# Designing a minibinder for magnesium-dependent phosphatase-1

Our target is magnesium-dependent phosphatase-1 from Petrosaviidae.

Target sequence: MAARPATDGEGVDASVPWWRRKRPRLLPPPPPEADAEQVKAEALALMAAHPVLPRLVVFDLDHTLWPFQCDRLPKDEPPYLYPQARGILKALKDRGIEMAIASRASRKKGVAKAFLEKLGIHFMFGAQEIFYTWSPKNVHFQSIHRKTGVPFKSMLFFDDEARNIIATRKLGVSCVLVDTGITLEKLRTGLSNYANRSASPNAEPAGGRSAEITWYLDVATG

Starting binder: MSEDDLEAILDLAGMIEIFEDIIEDGTDDEKIKEYLKKAQVLLEKLVKAVKKGDKKEVEKLKKKLKELKKEVKKNLGDNEYFKHLV

Predicted structure:
């Protein structure tokens, strides 16, 4: 999901509700990339502060790792990541946490895979579930579970779309809704939600799904 | 509003986005255009019913959404955008 306030959309038609806005076909200007080694060090410190960590972290691609919709771009387009994404991925890899992709991008078009390869991050993901579904990502998570053997309760998921978060939480996966892609702050939230859920299985996560989802819908209807 | 109500709204918005993307790619499929119109009308009605708190109308519209999903899958399952649909 693109950013919820209209401030992210130069040329945004204010008469179109935020949930109906189309993402642009052209790449936005790339944001300055953060120092990946500094971000990695900060992410490692966040993980060291949490003695209970997920076994597997699952990422959406579009508007989670990169600020565009890859299927709307040529396969030979030079891709880029959100500023803090590379450092966070490196930290998870170095800490020995498994990673997977759950993306509703086209497997046939192959743009997502091509971009992961060009960015040098394809090898980081043990399960890469990239395919269309009609429904939210339940099928992606069933496939990830099958391939990795990791229970849903041991997974942490980042996605920009509330429909995927809502559906995936029902499987028992700890989830975080992102708005400007994966960041150190969202990682902190996810690690905290995961640890709290593991200590109190029936407790609502901190920064909880209902508050974010309620805000999302209130903005859309308001 | 329940999470299921929000899920239905977002499913419709996602369906509309997919159909609009297919049409933008130059597909001149009258079935896709018809489904787009049906989804748009359904979404407008569902959002209105949710805002009014009309729970009976919301459940009726969610049932219509389920039927629309089934119809689209049946009639467009072989379309190149949907042939990998699980």
């Amino acid at each position: 999901m693109a950013a919820r306030p209209a401030t992210d959309g130069e040329g945004v038609d204010a008469s179109v509700p935020w949930w109906r806005r189309k993402r642009p076909r052209l790449l936005p200007p790339p944001p300055p990339e953060a120092d990946a080694e500094q971000v990695k060090a900060e992410a490692l410190a966040l993980m060291a502060a949490h003695p209970v960590l997920p076994r597997l972290v699952v990422f959406d691609l579009d508007h989670t790792l990169w600020p565009f919709q890859c299927d709307r771009l040529p396969k030979d387009e030079p891709p880029y990541l959100y500023p803090q994404a590379r450092g966070i991925l490196k930290a998870l890899k170095d800490r020995g946490i498994e990673m997977a992709i759950a993306s509703r991008a086209s497997r046939k078009k192959g743009v997502a895979k091509a971009f992961l390869e060009k960015l040098g991050i394809h090898f980081m993901f043990g399960a890469q579930e990239i395919f269309y579904t009609w429904s939210p990502k339940n099928v992606h998570f069933q496939s990830i579970h099958r391939k990795t053997g990791v229970p849903f309760k041991s997974m942490l998921f980042f996605d920009d779309e509330a429909r995927n978060i809502i559906a995936t939480r029902k499987l028992g996966v700890s989830c975080v809704l992102v708005d400007t892609g994966i960041t150190l702050e969202k990682l902190r939230t996810g690690l905290s939600n995961y640890a709290n859920r593991s200590a109190s299985p029936n407790a609502e996560p901190a920064g909880g799904r209902s508050a974010e989802i309620t805000w999302y819908l209130d903005v859309a209807t308001g | 509003m329940s999470e299921d109500d929000l899920e239905a709204i977002l499913d419709l918005a996602g369906m509309i986005e997919i159909f609009e993307d297919i049409i933008e790619d130059g597909t001149d499929d009258e079935k896709i255009k018809e489904y787009l119109k049906k989804a748009q009308v359904l979404l407008e009605k569902l959002v209105k019913a949710v805002k009014k708190g009309d729970k009976k109308e919301v459940e009726k519209l969610k049932k219509k959404l389920k039927e629309l999903k089934k119809e689209v899958k049946k009639n467009l399952g072989d379309n190149e955008y949907f042939k990998h649909l699980v």

Every structure and binding outcome we discuss comes from computation, not experiment.

## 1. D11N/F19M

If we engineer D11N/F19M into the binder, the target is predicted to find it a tighter partner. The starting design has no reliable placement on the target. Now, on the binder's first helix, N11 rests against target P136 and M19 against target W134. Losing a charge may help, as may a more flexible hydrophobic side chain, but we cannot separate the two. Both mutations go forward as the running best.

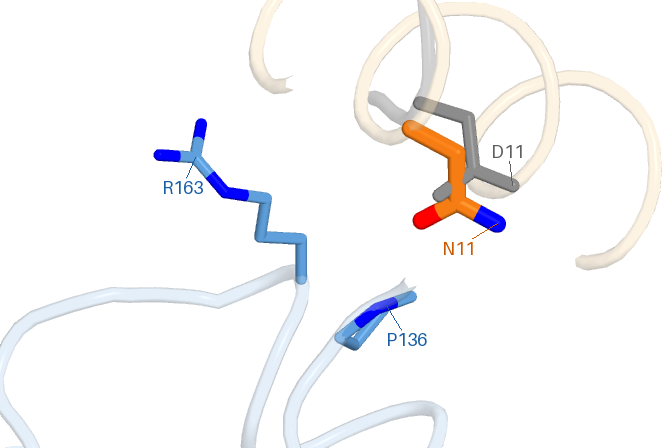
Here is D11N, with the old side chain gray, the new one orange, and target P136 and R163 blue. Here and below, any dashes link polar atoms that lie close in one sampled model; the text goes by what most predictions agree on, which may be fewer bonds.

## 2. E3L/A13Q

Predicted affinity after E3L/A13Q: reduced. Both sites lie on the first helix. Binder Q13 hydrogen-bonds to the backbone of target W18 and W19, where alanine made little contact. But binder L3, while still touching target I166, gives up glutamate's salt bridge to target R169, and binder I9 leaves target W19. These losses may outweigh the gains. We keep neither mutation.

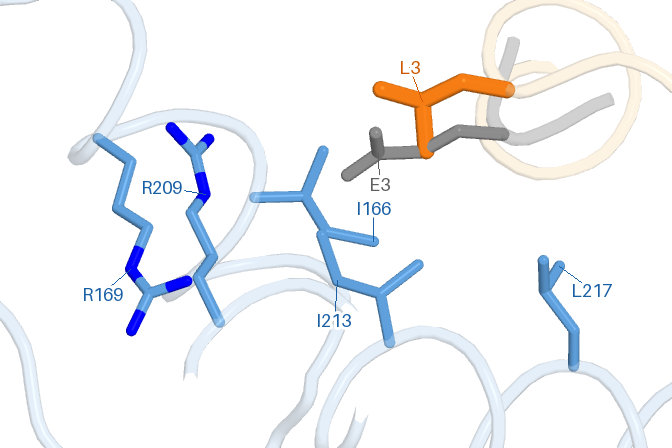
We see E3L with target I166, R169 and R209.

## 3. E7W

Introducing E7W decreases the binder's predicted affinity. On the first helix, E7 lies against target I166 and pairs with target K170. With tryptophan, the binder can no longer be placed reliably. Presumably a bulky, neutral ring is a poor substitute for an acid facing a lysine. E7 stays.

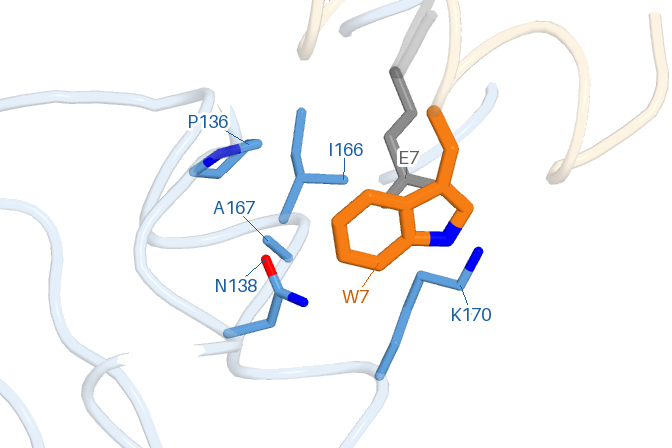
This is E7W, with target I166, A167 and K170.

## 4. E17D

With E17D, the target is expected to find the binder a looser partner. Binder E17, midway along the first helix, touches target K22 and forms a salt bridge with target R163. The shorter aspartate keeps both contacts and adds bridges to target R20 and K22, so the contacts don't explain the result. We retain glutamate.

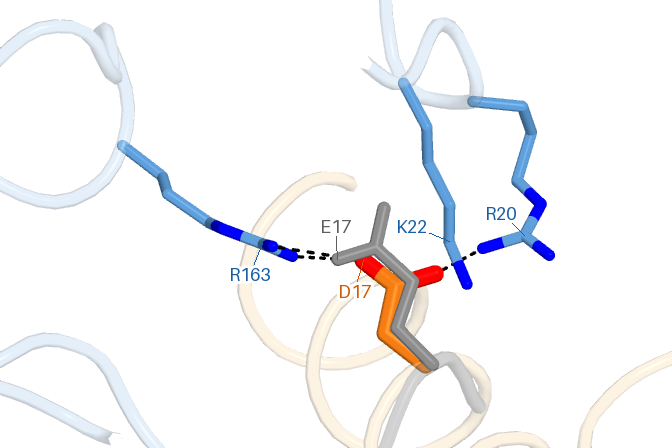
E17D appears beside target R20, K22 and R163.

## 5. L10I/D21L

Modelled affinity after L10I/D21L: lower. In the running best, the first helix sets L10 among target W18, R163 and Y216, and D21 against target R72. The mutant has no dependable bound arrangement. Isoleucine branches closer to the backbone and may fit poorly, or the acid may be missed beside an arginine. We can't tell which, and drop both mutations.

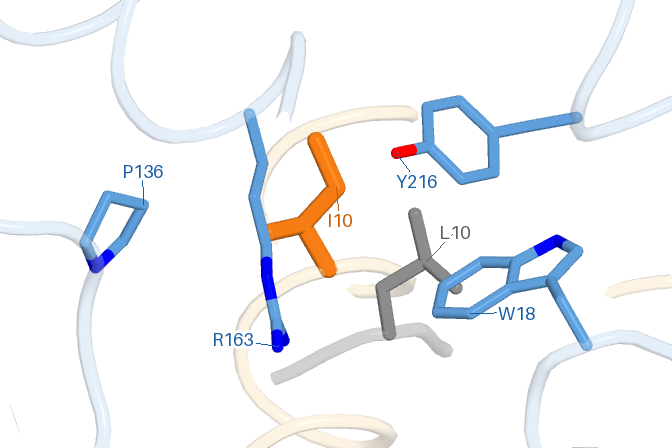
Here we have L10I among target W18, R163 and Y216.

## 6. H84Y

Introducing H84Y increases predicted affinity. In the binder's final loop, histidine hydrogen-bonds to target R107 and touches target F131, whereas tyrosine only grazes target Y132. The gains appear on the first helix: binder D21 and D25 now engage target R107, and binder A13 settles against target W19. So the benefit may be indirect, with that arginine freed to meet the helix's acids. H84Y joins the running best.

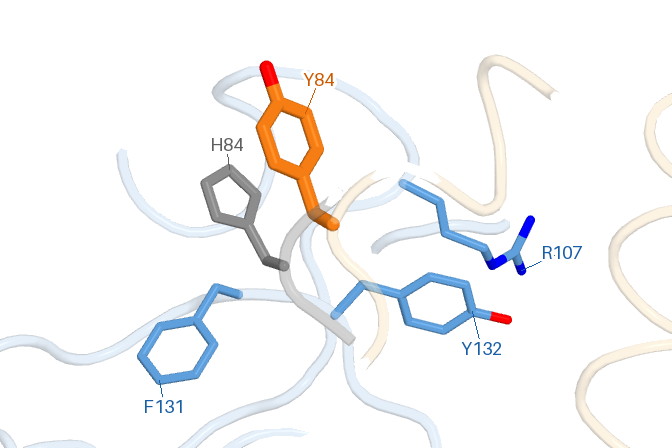
H84Y is shown with target R107, F131 and Y132.

## 7. N11L/E24D

Build in N11L/E24D, and we predict a looser partner for the target. On the first helix, L11 only brushes target P136, where asparagine sat closely. Binder E24 pairs with both R25 and R72 of the target, but aspartate holds only R25, perhaps because it is one carbon shorter. Either mutation could be responsible, and neither is kept.

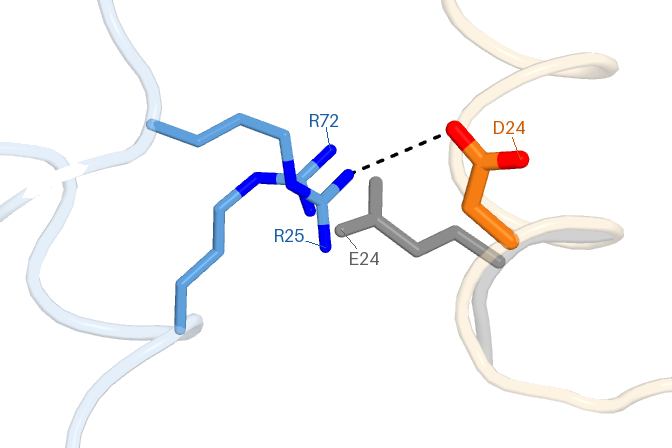
This view shows E24D with target R25 and R72.

## 8. G14W

Computed affinity after G14W: reduced. This first-helix glycine hardly meets target R163. Tryptophan reaches target R104 and R163 and hydrogen-bonds to the backbone of target T133, while binder A13 loses target W19. The contacts offer no clear explanation, though the large ring may disturb how the helix sits. Glycine stays.

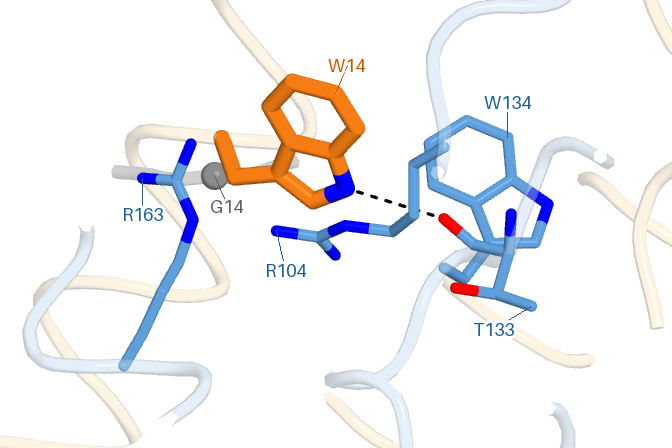
We see G14W with target R104, T133 and R163.

## 9. I18H

Putting I18H into the binder raises its predicted affinity. Isoleucine, on the first helix, lies against target Y132 and W134. Histidine preserves both contacts and adds a hydrogen bond to that tryptophan, which a hydrocarbon side chain cannot supply. Farther away, binder D4 gains a salt bridge to target K170, and binder E3 meets target R209. A ring that both packs and hydrogen-bonds seems to suit this aromatic patch. We carry I18H forward.

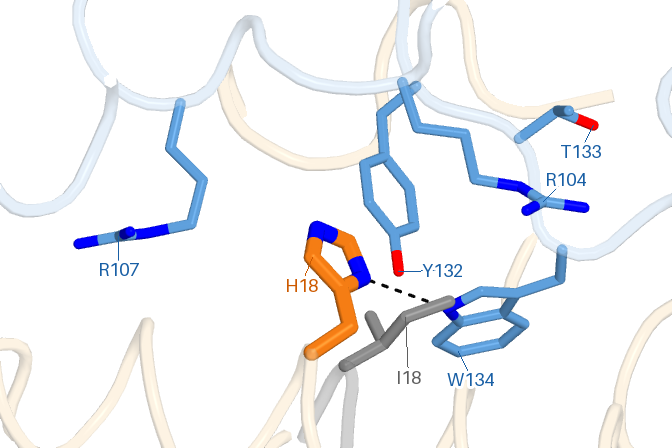
Here is I18H beside target Y132, T133 and W134.

## 10. E3P/E24D

If we install E3P/E24D, the target is expected to gain a looser partner. Binder E3 has salt bridges to target R169 and R209; proline loses them and merely skims target K170. At the helix's other end, binder D24 again misses target R72, and the whole binder shifts. Lost charge pairs at either end could explain the outcome. The running best stands.

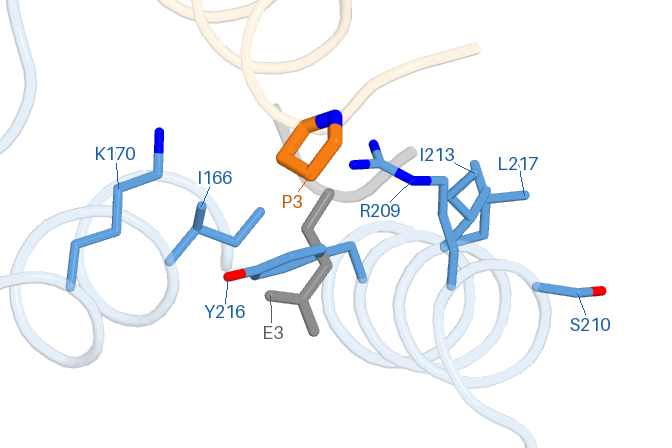
E3P appears with target I166, K170 and R209.

## 11. L6F

Predicted affinity after L6F: weaker. Early in the first helix, leucine nestles among target W18, I166, Y216 and L217. Phenylalanine keeps only Y216 and L217, the binder moves, and its E3 loses the bridge to target R169. Both side chains are hydrophobic, so the likely problem is size or shape. We keep leucine.

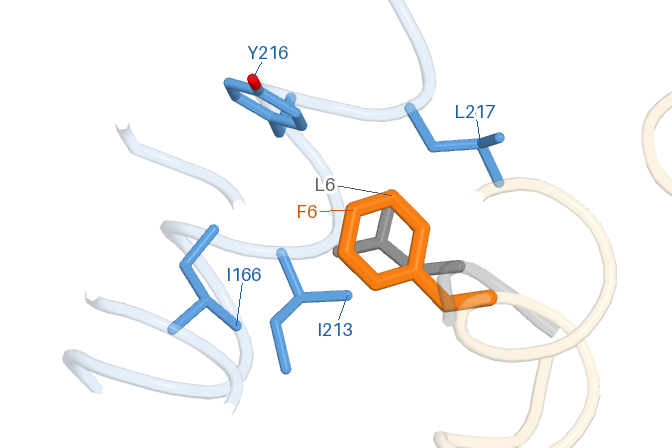
L6F is shown with target I166, Y216 and L217, the old binder overlaid on the new pose.

## 12. E3L

Introducing E3L alone sharply decreases predicted affinity. Glutamate lies along target I166, R209 and I213 while pairing with target R169 and R209. Leucine trades all that for contact with target L217, and binder M1 and E7 lose contacts too. With this position isolated, we can infer that its acid helps anchor the start of the helix, consistent with mutants 2 and 10. E3 remains.

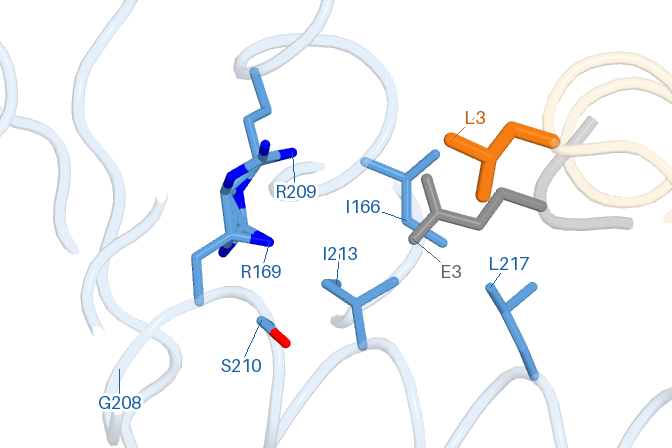
Here is E3L with target R169, R209 and L217.

## 13. D21W

Engineer in D21W, and the modelled binder becomes a looser partner. In the running best, this first-helix aspartate pairs with target R25. Tryptophan instead leans on target D71, R72 and K109, and binder D25 loses its bridge to target R72. On this largely basic surface, charge pairing appears to be worth more than bulk. We leave the mutation behind.

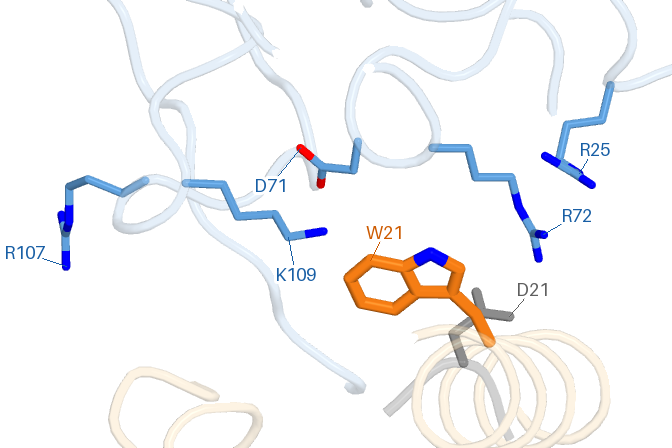
We see D21W among target R25, D71, R72 and K109.

## 14. V72F/Y84L

Expected affinity after V72F/Y84L: greatly reduced. Locally, little changes: binder position 72, on the third helix, still touches target W134, and loop position 84 still grazes target Y132. However, binder H18 gains a hydrogen bond to target Y132 but loses its packing against W134, and binder L10 and N11 leave target R163. Phenylalanine may crowd the patch, though we can't rule out Y84L. Neither is kept.

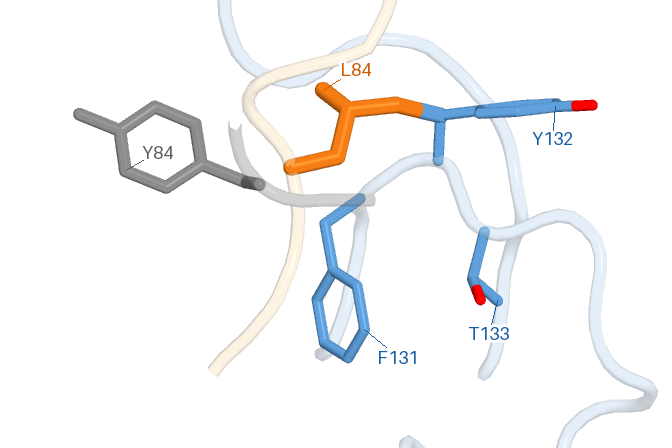
Y84L appears with target F131, Y132 and T133.

## 15. L43Q

Introducing L43Q leaves predicted affinity about the same. From the second helix, either side chain rests on target W19. Binder A13 regains that tryptophan, while binder M1 loses target W18. The site seems to tolerate a polar residue of similar size, but without a clear gain, leucine stays.

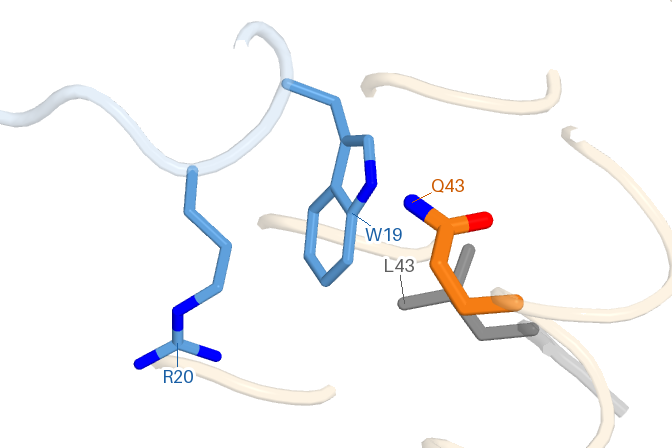
This is L43Q beside target W19 and R20.

## What this target wants

Our overall best is mutant 9, carrying D11N/I18H/F19M/H84Y. It is predicted to bind far better than the start, with a confidently modelled interface.

Final binder: MSEDDLEAILNLAGMIEHMEDIIEDGTDDEKIKEYLKKAQVLLEKLVKAVKKGDKKEVEKLKKKLKELKKEVKKNLGDNEYFKYLV

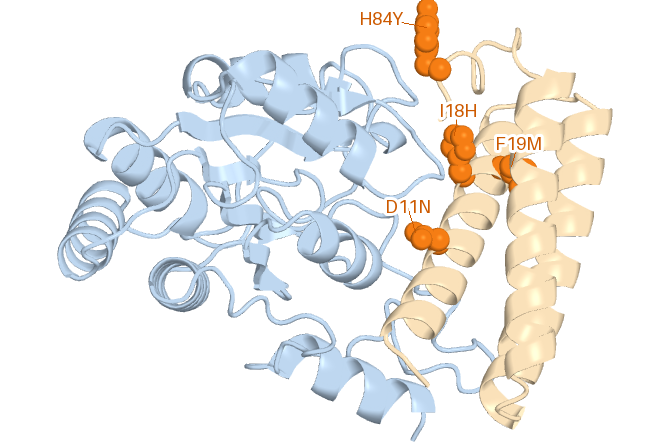
The whole complex shows the target in pale blue, the binder in pale orange, and the mutated side chains as orange spheres.

The predictions favor a first helix with acids near both ends. Binder E3 pairs with target R169 and R209, and binder D4 and E7 with target K170. At the far end, binder E20, D21, E24 and D25 meet the basic patch of target R20, R25 and R72.

They also favor moderately sized side chains for packing: leucines at binder positions 6 and 10 against target Y216, and a cluster of binder M15, H18, M19, V72, F82 and L85 around target W134, with histidine supplying a hydrogen bond. Tyrosine is preferred over histidine at binder position 84, apparently indirectly.

What should we avoid? The predictions disfavor trading the acids at binder positions 3, 7 and 21 for hydrophobic residues, shortening binder E17, and placing large rings at binder positions 6 or 14, even when a mutation brings new contacts.